The target is a CULT domain-containing protein from Oceanospirillales.

Target sequence: MQAYAYLLKEESEQQLLDKLLPKTHPLLQPDPQQLYLCIHCRQVISDQQQLLAVRGSHEHYRINPAGADFRFLCLKRADGCRIEGPATTEASWFSGHCWQFAHCSHCDAQLGWYFSGEQPHFFGLIKSKLLLELAG

Starting nanobody, numbered sequentially along the chain: QVKLQQSGGGLVQPGGSLRLSCAASESMFIFQYVGWYRQAPGNQRELVATIDTTPTPNYADSVKGRFTISRDNAKNTVYLQMNNLEPGDTAVYYCNLKKIVGPYTRIPYWGQGTQVTVSS

Here is the predicted structure of the unmutated complex.
């Protein structure tokens, strides 16, 4: 609940969002106008509507057995990715899931992984490999 | 330390053919994915083709039907056969071999680059 609507003498910094207080409970869906782009080539990879809570969060921090660490977003679709390689359960961070590498379909930079097997299936995309941009 | 040696480029007329080669200093079995990329002046490097160990090739739309990637594990070499070349194929071509070094991570190795020029 944001009380910003009337922090000021009324009129207006909050962009009138708070005059929309009947909507003080925003949908859990992200704004479809916000895009995730590949940081290397700027191809559209996905958008905020695709965010998916997996194990209670759409964002995770994980470390592999070699000590490399990753902070990534979970997305139900990432049409700008190409899934590459055989699925494996080796060191899987999500019980019941196997994983494959996910690459930008345009420039082939690794952006993260695709997790499949048990539901839900999802992309884990490394946040530092994405740019967030408004559509249009 | 993996080293890659590229060969096979050059100048060719439109409609012509070239075969690029990329020889690795280590066994191809340590690389699950190998591929070719290209970069024209003023542009970002872009994917041309990849092939895995099964071997399943994948191609950029702009080269499908004209280019063929292959690997010869006995010679530790990856090839790119380029047919029906067009001026838009002019670029420096790089081979890229990806070694998996642990769960979730891979190390790319890049060749030195080979110029391909398609011009009359």
């Amino acid at each position: 609940m944001q009380a910003y609507a009337y922090l000021l003498k009324e009129e207006s910094e909050q962009q009138l969002l708070d005059k929309l207080l009947p909507k003080t409970h925003p949908l859990l869906q992200p704004d479809p106008q916000q895009l995730y782009l590949c940081i290397h080539c700027r191809q559209v990879i996905s958008d905020q509507q695709q965010l998916l809570a997996v194990r209670g969060s759409h964002e995770h921090y994980r470390i592999n057995p070699a000590g490399a660490d990753f902070r990534f977003l979970c997305l139900k679709r990432a049409d700008g990715c190409r899934i590459e390689g055989p699925a494996t359960t080796e060191a899987s961070w999500f019980s019941g899931h196997c994983w494959q590498f996910a690459h930008c379909s345009h420039c082939d930079a690794q952006l993260g992984w695709y997790f499949s097997g048990e539901q839900p299936h999802f992309f884990g995309l490394i946040k530092s490999k994405l740019l967030l941009e408004l559509a249009g | 330390q993996v080293k890659l040696q590229q060969s096979g480029g050059g100048l060719v007329q439109p409609g012509g053919s070239l075969r690029l080669s990329c020889a690795a200093s280590e066994s191809m079995f340590i690389f699950q994915y190998v591929g070719w990329y290209r970069q024209a002046p003023g542009n970002q490097r872009e994917l041309v083709a990849t092939i895995d160990t099964t071997p399943t090739p994948n191609y950029a739309d702009s080269v499908k039907g004209r280019f063929t990637i292959s690997r010869d594990n006995a010679k530790n070499t990856v090839y790119l056969q380029m047919n029906n070349l067009e001026p838009g194929d002019t670029a420096v071509y790089y081979c890229n071999l990806k070694k998996i070094v642990g769960p979730y991570t891979r190390i790319p190795y890049w060749g030195q680059g080979t110029q391909v020029t398609v011009s009359s």

The structures and binding effects described here, however plausible, are computed rather than measured.

Is the nanobody with Y33H and Y104M predicted to bind more strongly or more weakly? More weakly, so the starting design remains the incumbent, the best so far. Its Tyr33, in the CDR1 loop, rests against target Glu84 and Gly85. Its Tyr104, in CDR3, sits among target Trp93, Trp99, Trp113 and Phe115. The variant cannot be placed reliably on the target, and this step cannot separate the effects of its substitutions.

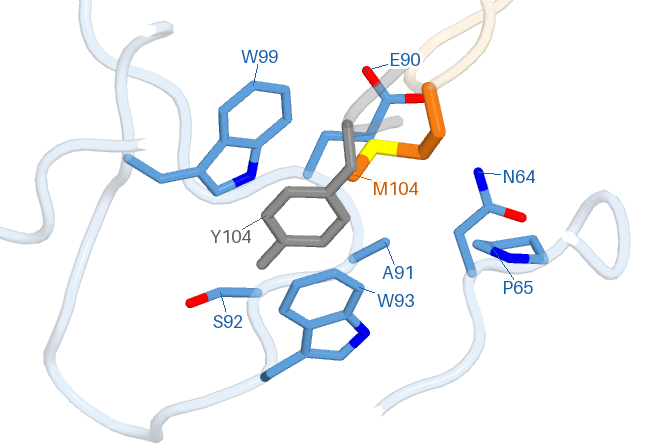
Y104M is overlaid on the earlier pose, with the old side chain gray, the new one orange and target residues, including Ala91, Trp93 and Trp99, blue. Throughout, dashed lines are the polar contacts of just the one model drawn; the text counts only contacts that most of the models share.

Is it true that Y104N leaves binding about equal? No, predicted binding is worse, and the substitution is dropped. Besides packing among aromatic rings, binder Tyr104 hydrogen-bonds to the backbone of target Ala91 and Trp93. Asparagine can form hydrogen bonds too, but probably lacks the reach and broad surface this pocket needs. Its own contacts are uncertain.

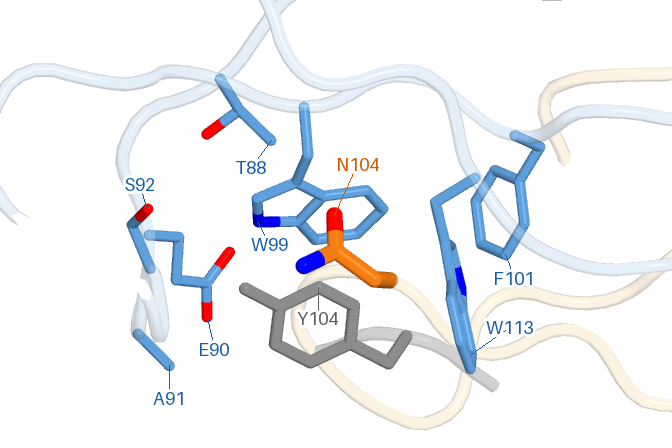
Y104N is overlaid on the earlier pose near target Ala91, Trp99 and Trp113.

After Y104M alone, how well does the nanobody bind? Probably less well than before, so tyrosine stays. No dependable pose emerges, even with binder Tyr33 intact. Methionine is hydrophobic but has neither a ring nor a hydroxyl, which suggests that a greasy side chain is not enough for the target's tryptophan pocket.

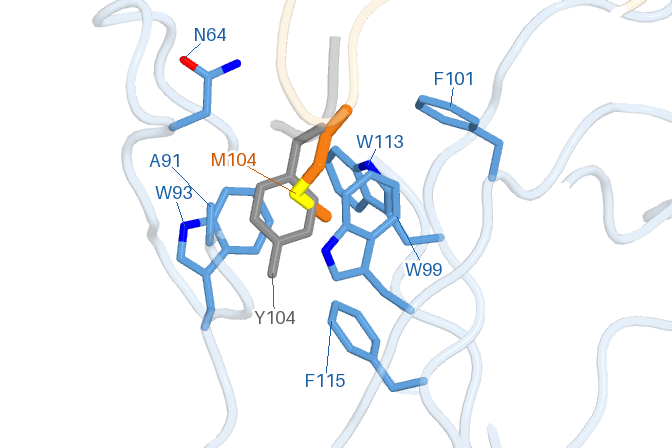
Y104M is shown among target Trp93, Trp99, Trp113 and Phe115.

Does N58D undermine what the incumbent does well? Yes, it is predicted to, and it is set aside. Binder Asn58, in CDR2, only grazes target Arg82. Aspartate might be expected to attract that arginine, but the variant has no trustworthy pose, and so faint an original contact does not explain the loss.

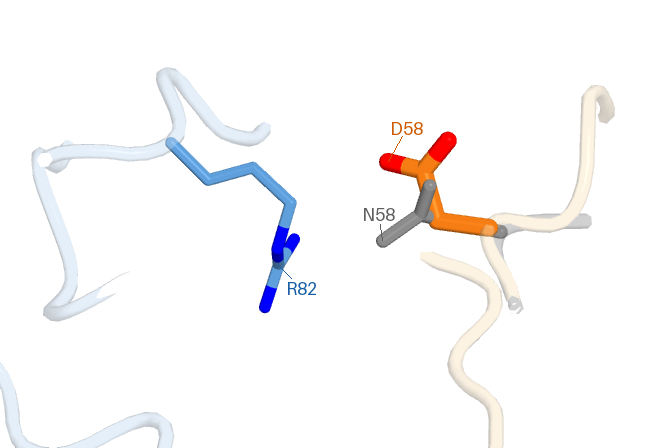
N58D is overlaid on the earlier pose beside target Arg82.

Should Y33W with P103A strengthen or weaken binding? The pair is predicted to weaken it, and neither is kept. Binder Pro103 lies against target Pro65, Glu90 and Ala91, with its backbone hydrogen-bonded to Asn64. Alanine offers less surface and may loosen CDR3, while tryptophan may crowd target Glu84 and Gly85. With the variant's placement unresolved, either could be responsible.

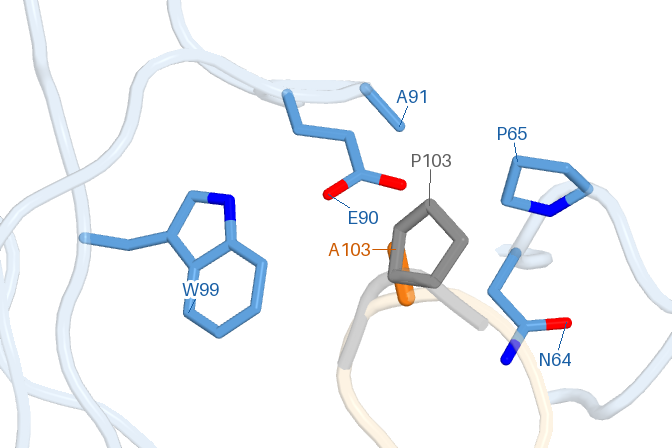
P103A is shown with target Asn64, Pro65, Glu90 and Ala91.

A variant with K98N and R106M binds about as well as the incumbent: true or false? False; it is modelled to bind worse and is discarded. Binder Lys98 forms a salt bridge with target Asp108, binder Arg106 forms one with target Glu84, and both touch target His103. The substitutions remove both CDR3 charges and leave no clear binding geometry, so the cost cannot be assigned to either position.

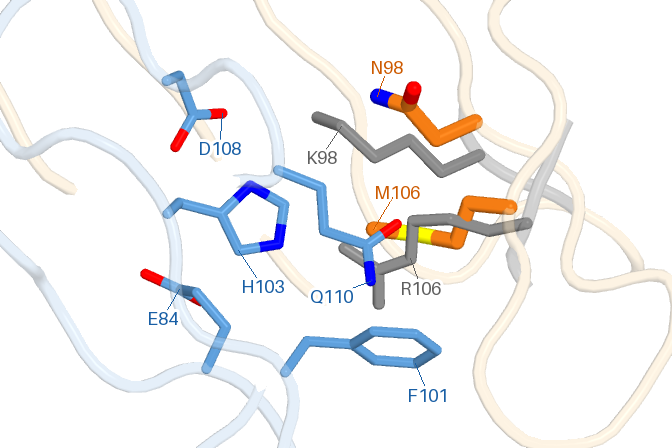
K98N and R106M are shown with target Glu84, His103 and Asp108.

How does binding fare after N58W and T105S? Probably less well, and the incumbent stands. Binder Asn58 skims target Arg82, while binder Thr105 brushes target Asn64, Ala68, Phe70 and Phe101. A bulky tryptophan may be hard to accommodate, but these light contacts and the variant's uncertain position offer no firm explanation.

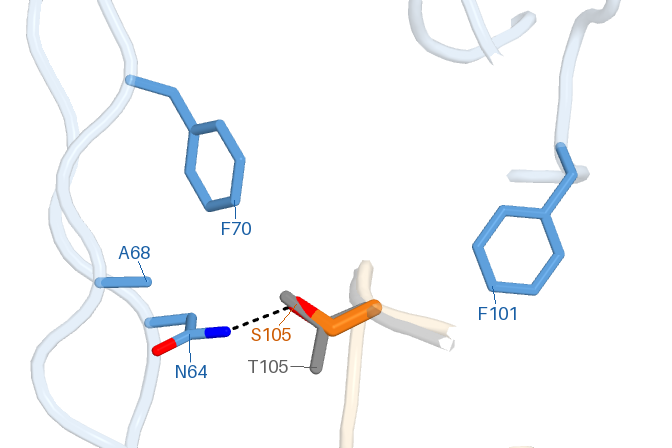
T105S is shown with target Asn64, Ala68, Phe70 and Phe101.

Does T50N undercut the incumbent's hold on the target? Yes, according to the prediction, so threonine stays. Binder Thr50 is another CDR2 residue at the fringe of target Arg82. Asparagine replaces its branched side chain with a more polar amide, and no convincing complex results. The contacts do not reveal why.

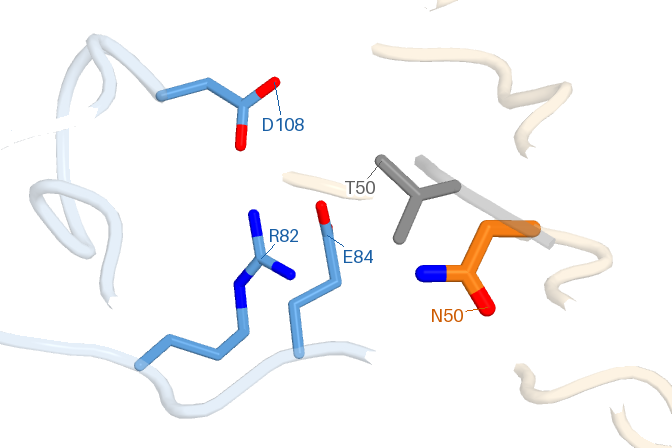
T50N is shown with target Arg82, Glu84 and Asp108.

Are Y33F and I100F together predicted to strengthen or weaken binding? Neither; predicted binding stays about the same, and the incumbent is retained. Binder Phe33 still lies on target Glu84 and Gly85 but, lacking a hydroxyl, loses the hydrogen bond to the Gly85 backbone. Binder Phe100 meets target Phe101 as isoleucine did. Elsewhere, binder Tyr104 gains packing against target Asn64, and binder Arg106 loses its packing against target His103. The hydroxyl at position 33 seems dispensable, although opposing effects could be cancelling.

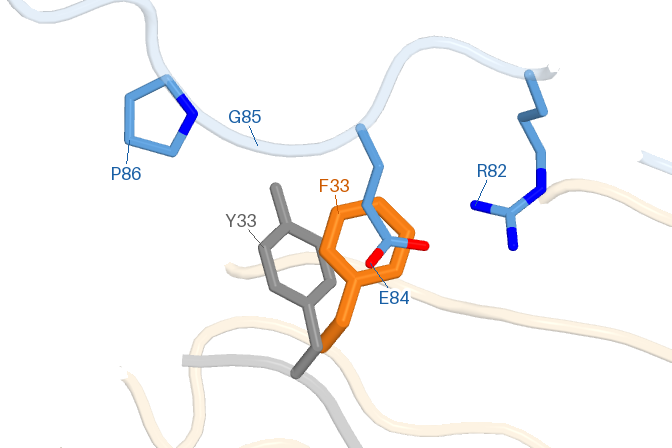
Y33F is shown with target Arg82, Glu84, Gly85 and Pro86.

Is it true that the R106E variant and the incumbent bind about equally? No, the variant is predicted to bind better and becomes the incumbent. Binder Arg106 had a salt bridge to target Glu84. Glutamate gives that up, along with packing against target His103, but still hydrogen-bonds to that histidine and touches target Phe101. Binder Tyr33 now leans on the histidine too. Perhaps the shorter side chain lets its neighbours settle better; a modelled salt bridge is not always worth preserving.

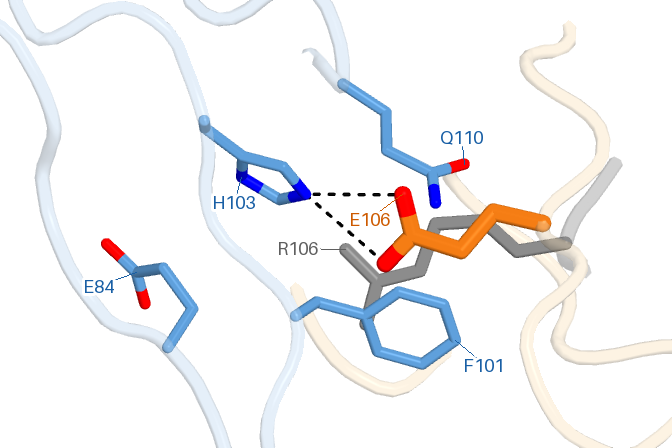
R106E is shown with target Glu84, Phe101, His103 and Gln110.

With Y104G added to this incumbent, how well does it bind? Probably far less well, so the substitution is rejected. Glycine removes the entire side chain that nestled against target Phe70, Trp93, Trp99, Trp113 and Phe115, and no reliable pose remains. The backbone could in principle still bond to target Gln110 and Trp113, but an empty pocket and a floppier loop would plausibly outweigh that.

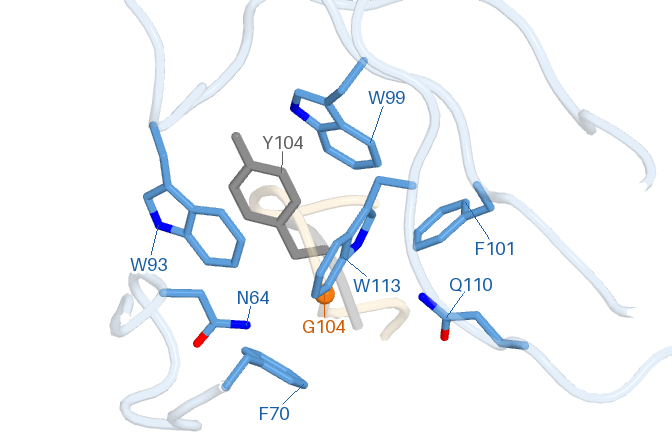
Y104G is shown with target Phe70, Trp93, Trp99 and Trp113.

Do Y104I and T105S undermine what the incumbent has gained? Yes, predicted binding falls sharply, and neither is adopted. Binder Thr105 hydrogen-bonds to target Asn64 in the incumbent, and serine keeps a hydroxyl that could do likewise. Branched isoleucine cannot reproduce the flat ring or hydroxyl of binder Tyr104. That makes it the likelier cause, though the substitutions come together and their new contacts are unknown.

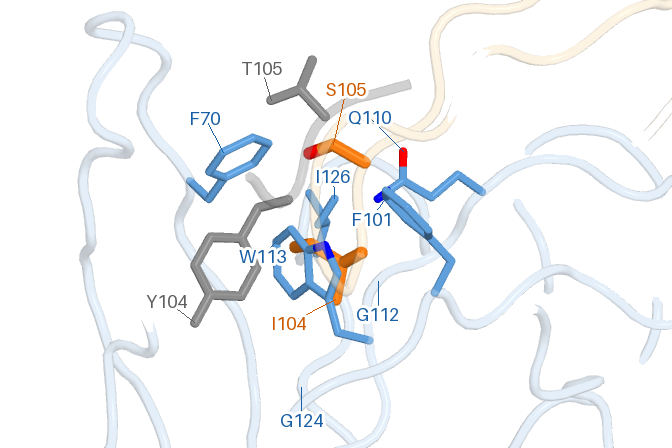
Y104I and T105S are overlaid on the earlier pose near target Phe70, Phe101, Gln110 and Trp113.

Would Y33F with P103I strengthen or weaken binding? The pair is predicted to strengthen it, and both are carried forward. Binder Phe33 keeps tyrosine's contacts with target Glu84 and His103 and adds Gly85 and Phe101. Binder Ile103 covers target Pro65, Glu90 and Ala91 as proline did, and also reaches Trp99. The backbone hydrogen bond to target Asn64 shifts from binder position 103 to Gly102. Binder Tyr104 now touches that asparagine, and the backbone of binder Glu106 bonds to target Gln110. Broader packing may explain the gain, but neither substitution can claim it alone.

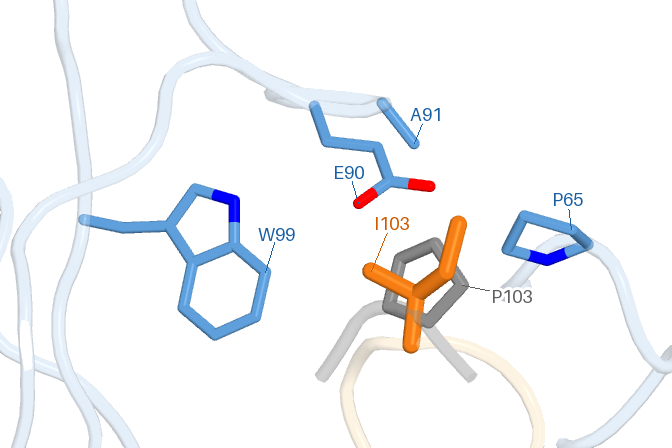
P103I is shown with target Pro65, Glu90, Ala91 and Trp99.

On its own, T105S leaves binding about where it is: true or false? False; computed binding improves, and serine joins the incumbent. Binder Ser105 hydrogen-bonds to target Asn64 just as threonine did, so the contacts do not explain why losing a methyl group helps. The result does suggest that its partners caused the earlier losses, although those steps began from different designs.

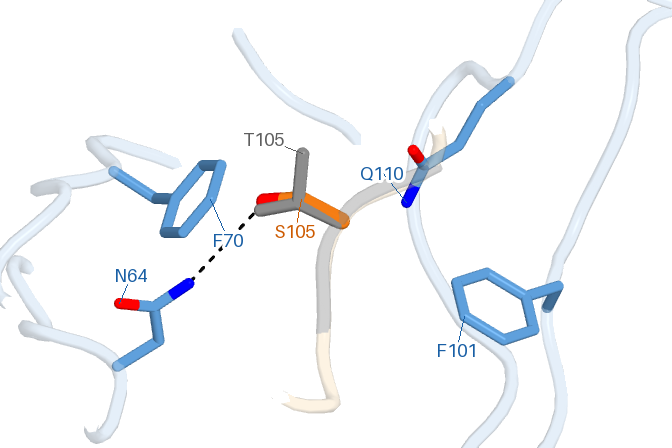
T105S is shown with target Asn64, Phe70, Phe101 and Gln110.

After F33R and Y104D, how well does the nanobody bind? Probably much less well, and the incumbent holds. Binder Arg33 gains salt bridges to target Glu84 and Asp108, but lies near the like charge of target Arg82 and loses much of phenylalanine's packing. Binder Asp104 keeps the backbone bonds to target Gln110 and Trp113 while losing tyrosine's contacts with Ala91 and Trp93. Binder Leu47 also stops touching target Asp108, and binder Ser105 loses its bond to target Asn64. Burying a negative charge among aromatic rings is likely costly, though both substitutions may contribute.

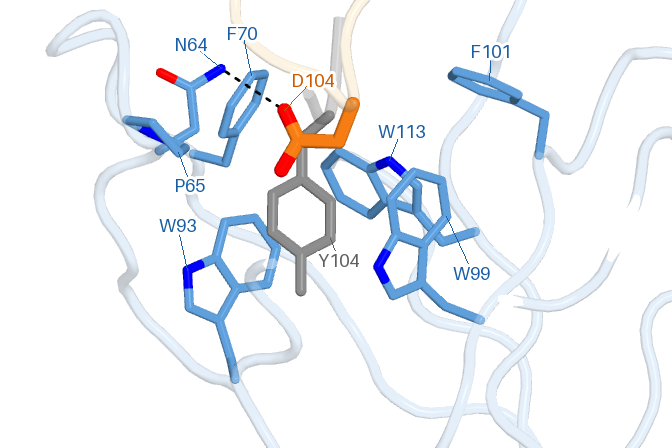
Y104D is shown with target Asn64, Trp93, Trp99 and Trp113.

Do I100W and I103R erode the incumbent's fit? Yes, predicted binding is far worse, and both isoleucines stay. Binder Ile100 rests on target Phe101, and binder Ile103 on the patch around target Pro65 and Trp99. Tryptophan may be too large for the first site, or arginine too long and charged for the second, despite target Glu90 nearby. Without a credible pose, both remain guesses.

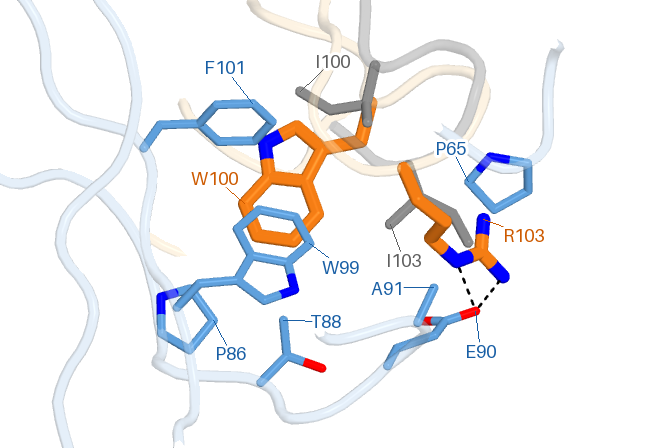
I100W and I103R are shown with target Pro65, Glu90, Trp99 and Phe101.

Are I103H and S105N expected to strengthen or weaken binding? They are predicted to strengthen it, and both are kept. The binder's new His103 preserves isoleucine's packing against target Pro65, Glu90, Ala91 and Trp99 and regains a backbone hydrogen bond to Asn64. Binder Asn105 trades serine's bond to target Asn64 for contact with Phe70. The backbone of binder Val101 also bonds to target Asn64, and binder Tyr104 again touches target Phe115. The loop seems to seat more snugly, with credit belonging to the pair.

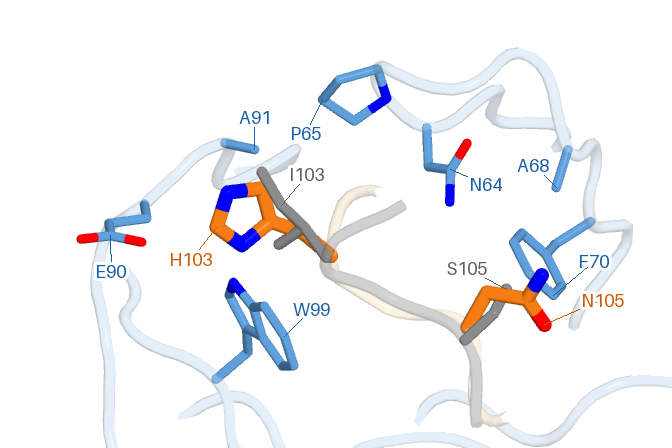
I103H and S105N are shown with target Asn64, Pro65, Phe70, Glu90 and Trp99.

The best design overall carries Y33F, P103H, T105N and R106E. It has a confidently modelled interface and is predicted to bind far better than the starting nanobody.

Final sequence: QVKLQQSGGGLVQPGGSLRLSCAASESMFIFQFVGWYRQAPGNQRELVATIDTTPTPNYADSVKGRFTISRDNAKNTVYLQMNNLEPGDTAVYYCNLKKIVGHYNEIPYWGQGTQVTVSS

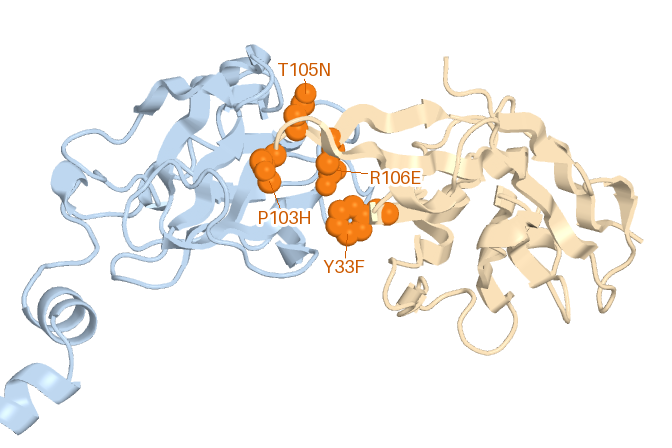
The whole final complex shows the target in pale blue and the binder in pale orange, with side chains that differ from the start as orange spheres.

Against this target, the predictions favor tyrosine at binder position 104 above all. Its ring fills the pocket of target Trp93, Trp99, Trp113 and Phe115, secured by hydrogen bonds, and every variant with a nonaromatic replacement fares worse. Beside it, they favor a residue at binder position 103 that reaches target Trp99, such as histidine or isoleucine, a small polar residue at binder position 105, and a CDR3 backbone that bonds to target Asn64.

Around target Phe101 and His103, the favored binder residues are phenylalanine at 33, a hydrophobic side chain such as isoleucine at 100, and glutamate rather than arginine at 106. Binder Lys98 and framework Tyr37 engage target Asp108, while binder Leu47 pairs backbones with target His106, although none of these is varied alone.

The predictions argue against replacing binder Tyr104, and against T50N and N58D at the edge of the interface. Histidine, tryptophan or arginine at binder position 33, tryptophan at 58 or 100, alanine or arginine at 103, and K98N with R106M also call for caution, though they appear only in paired substitutions.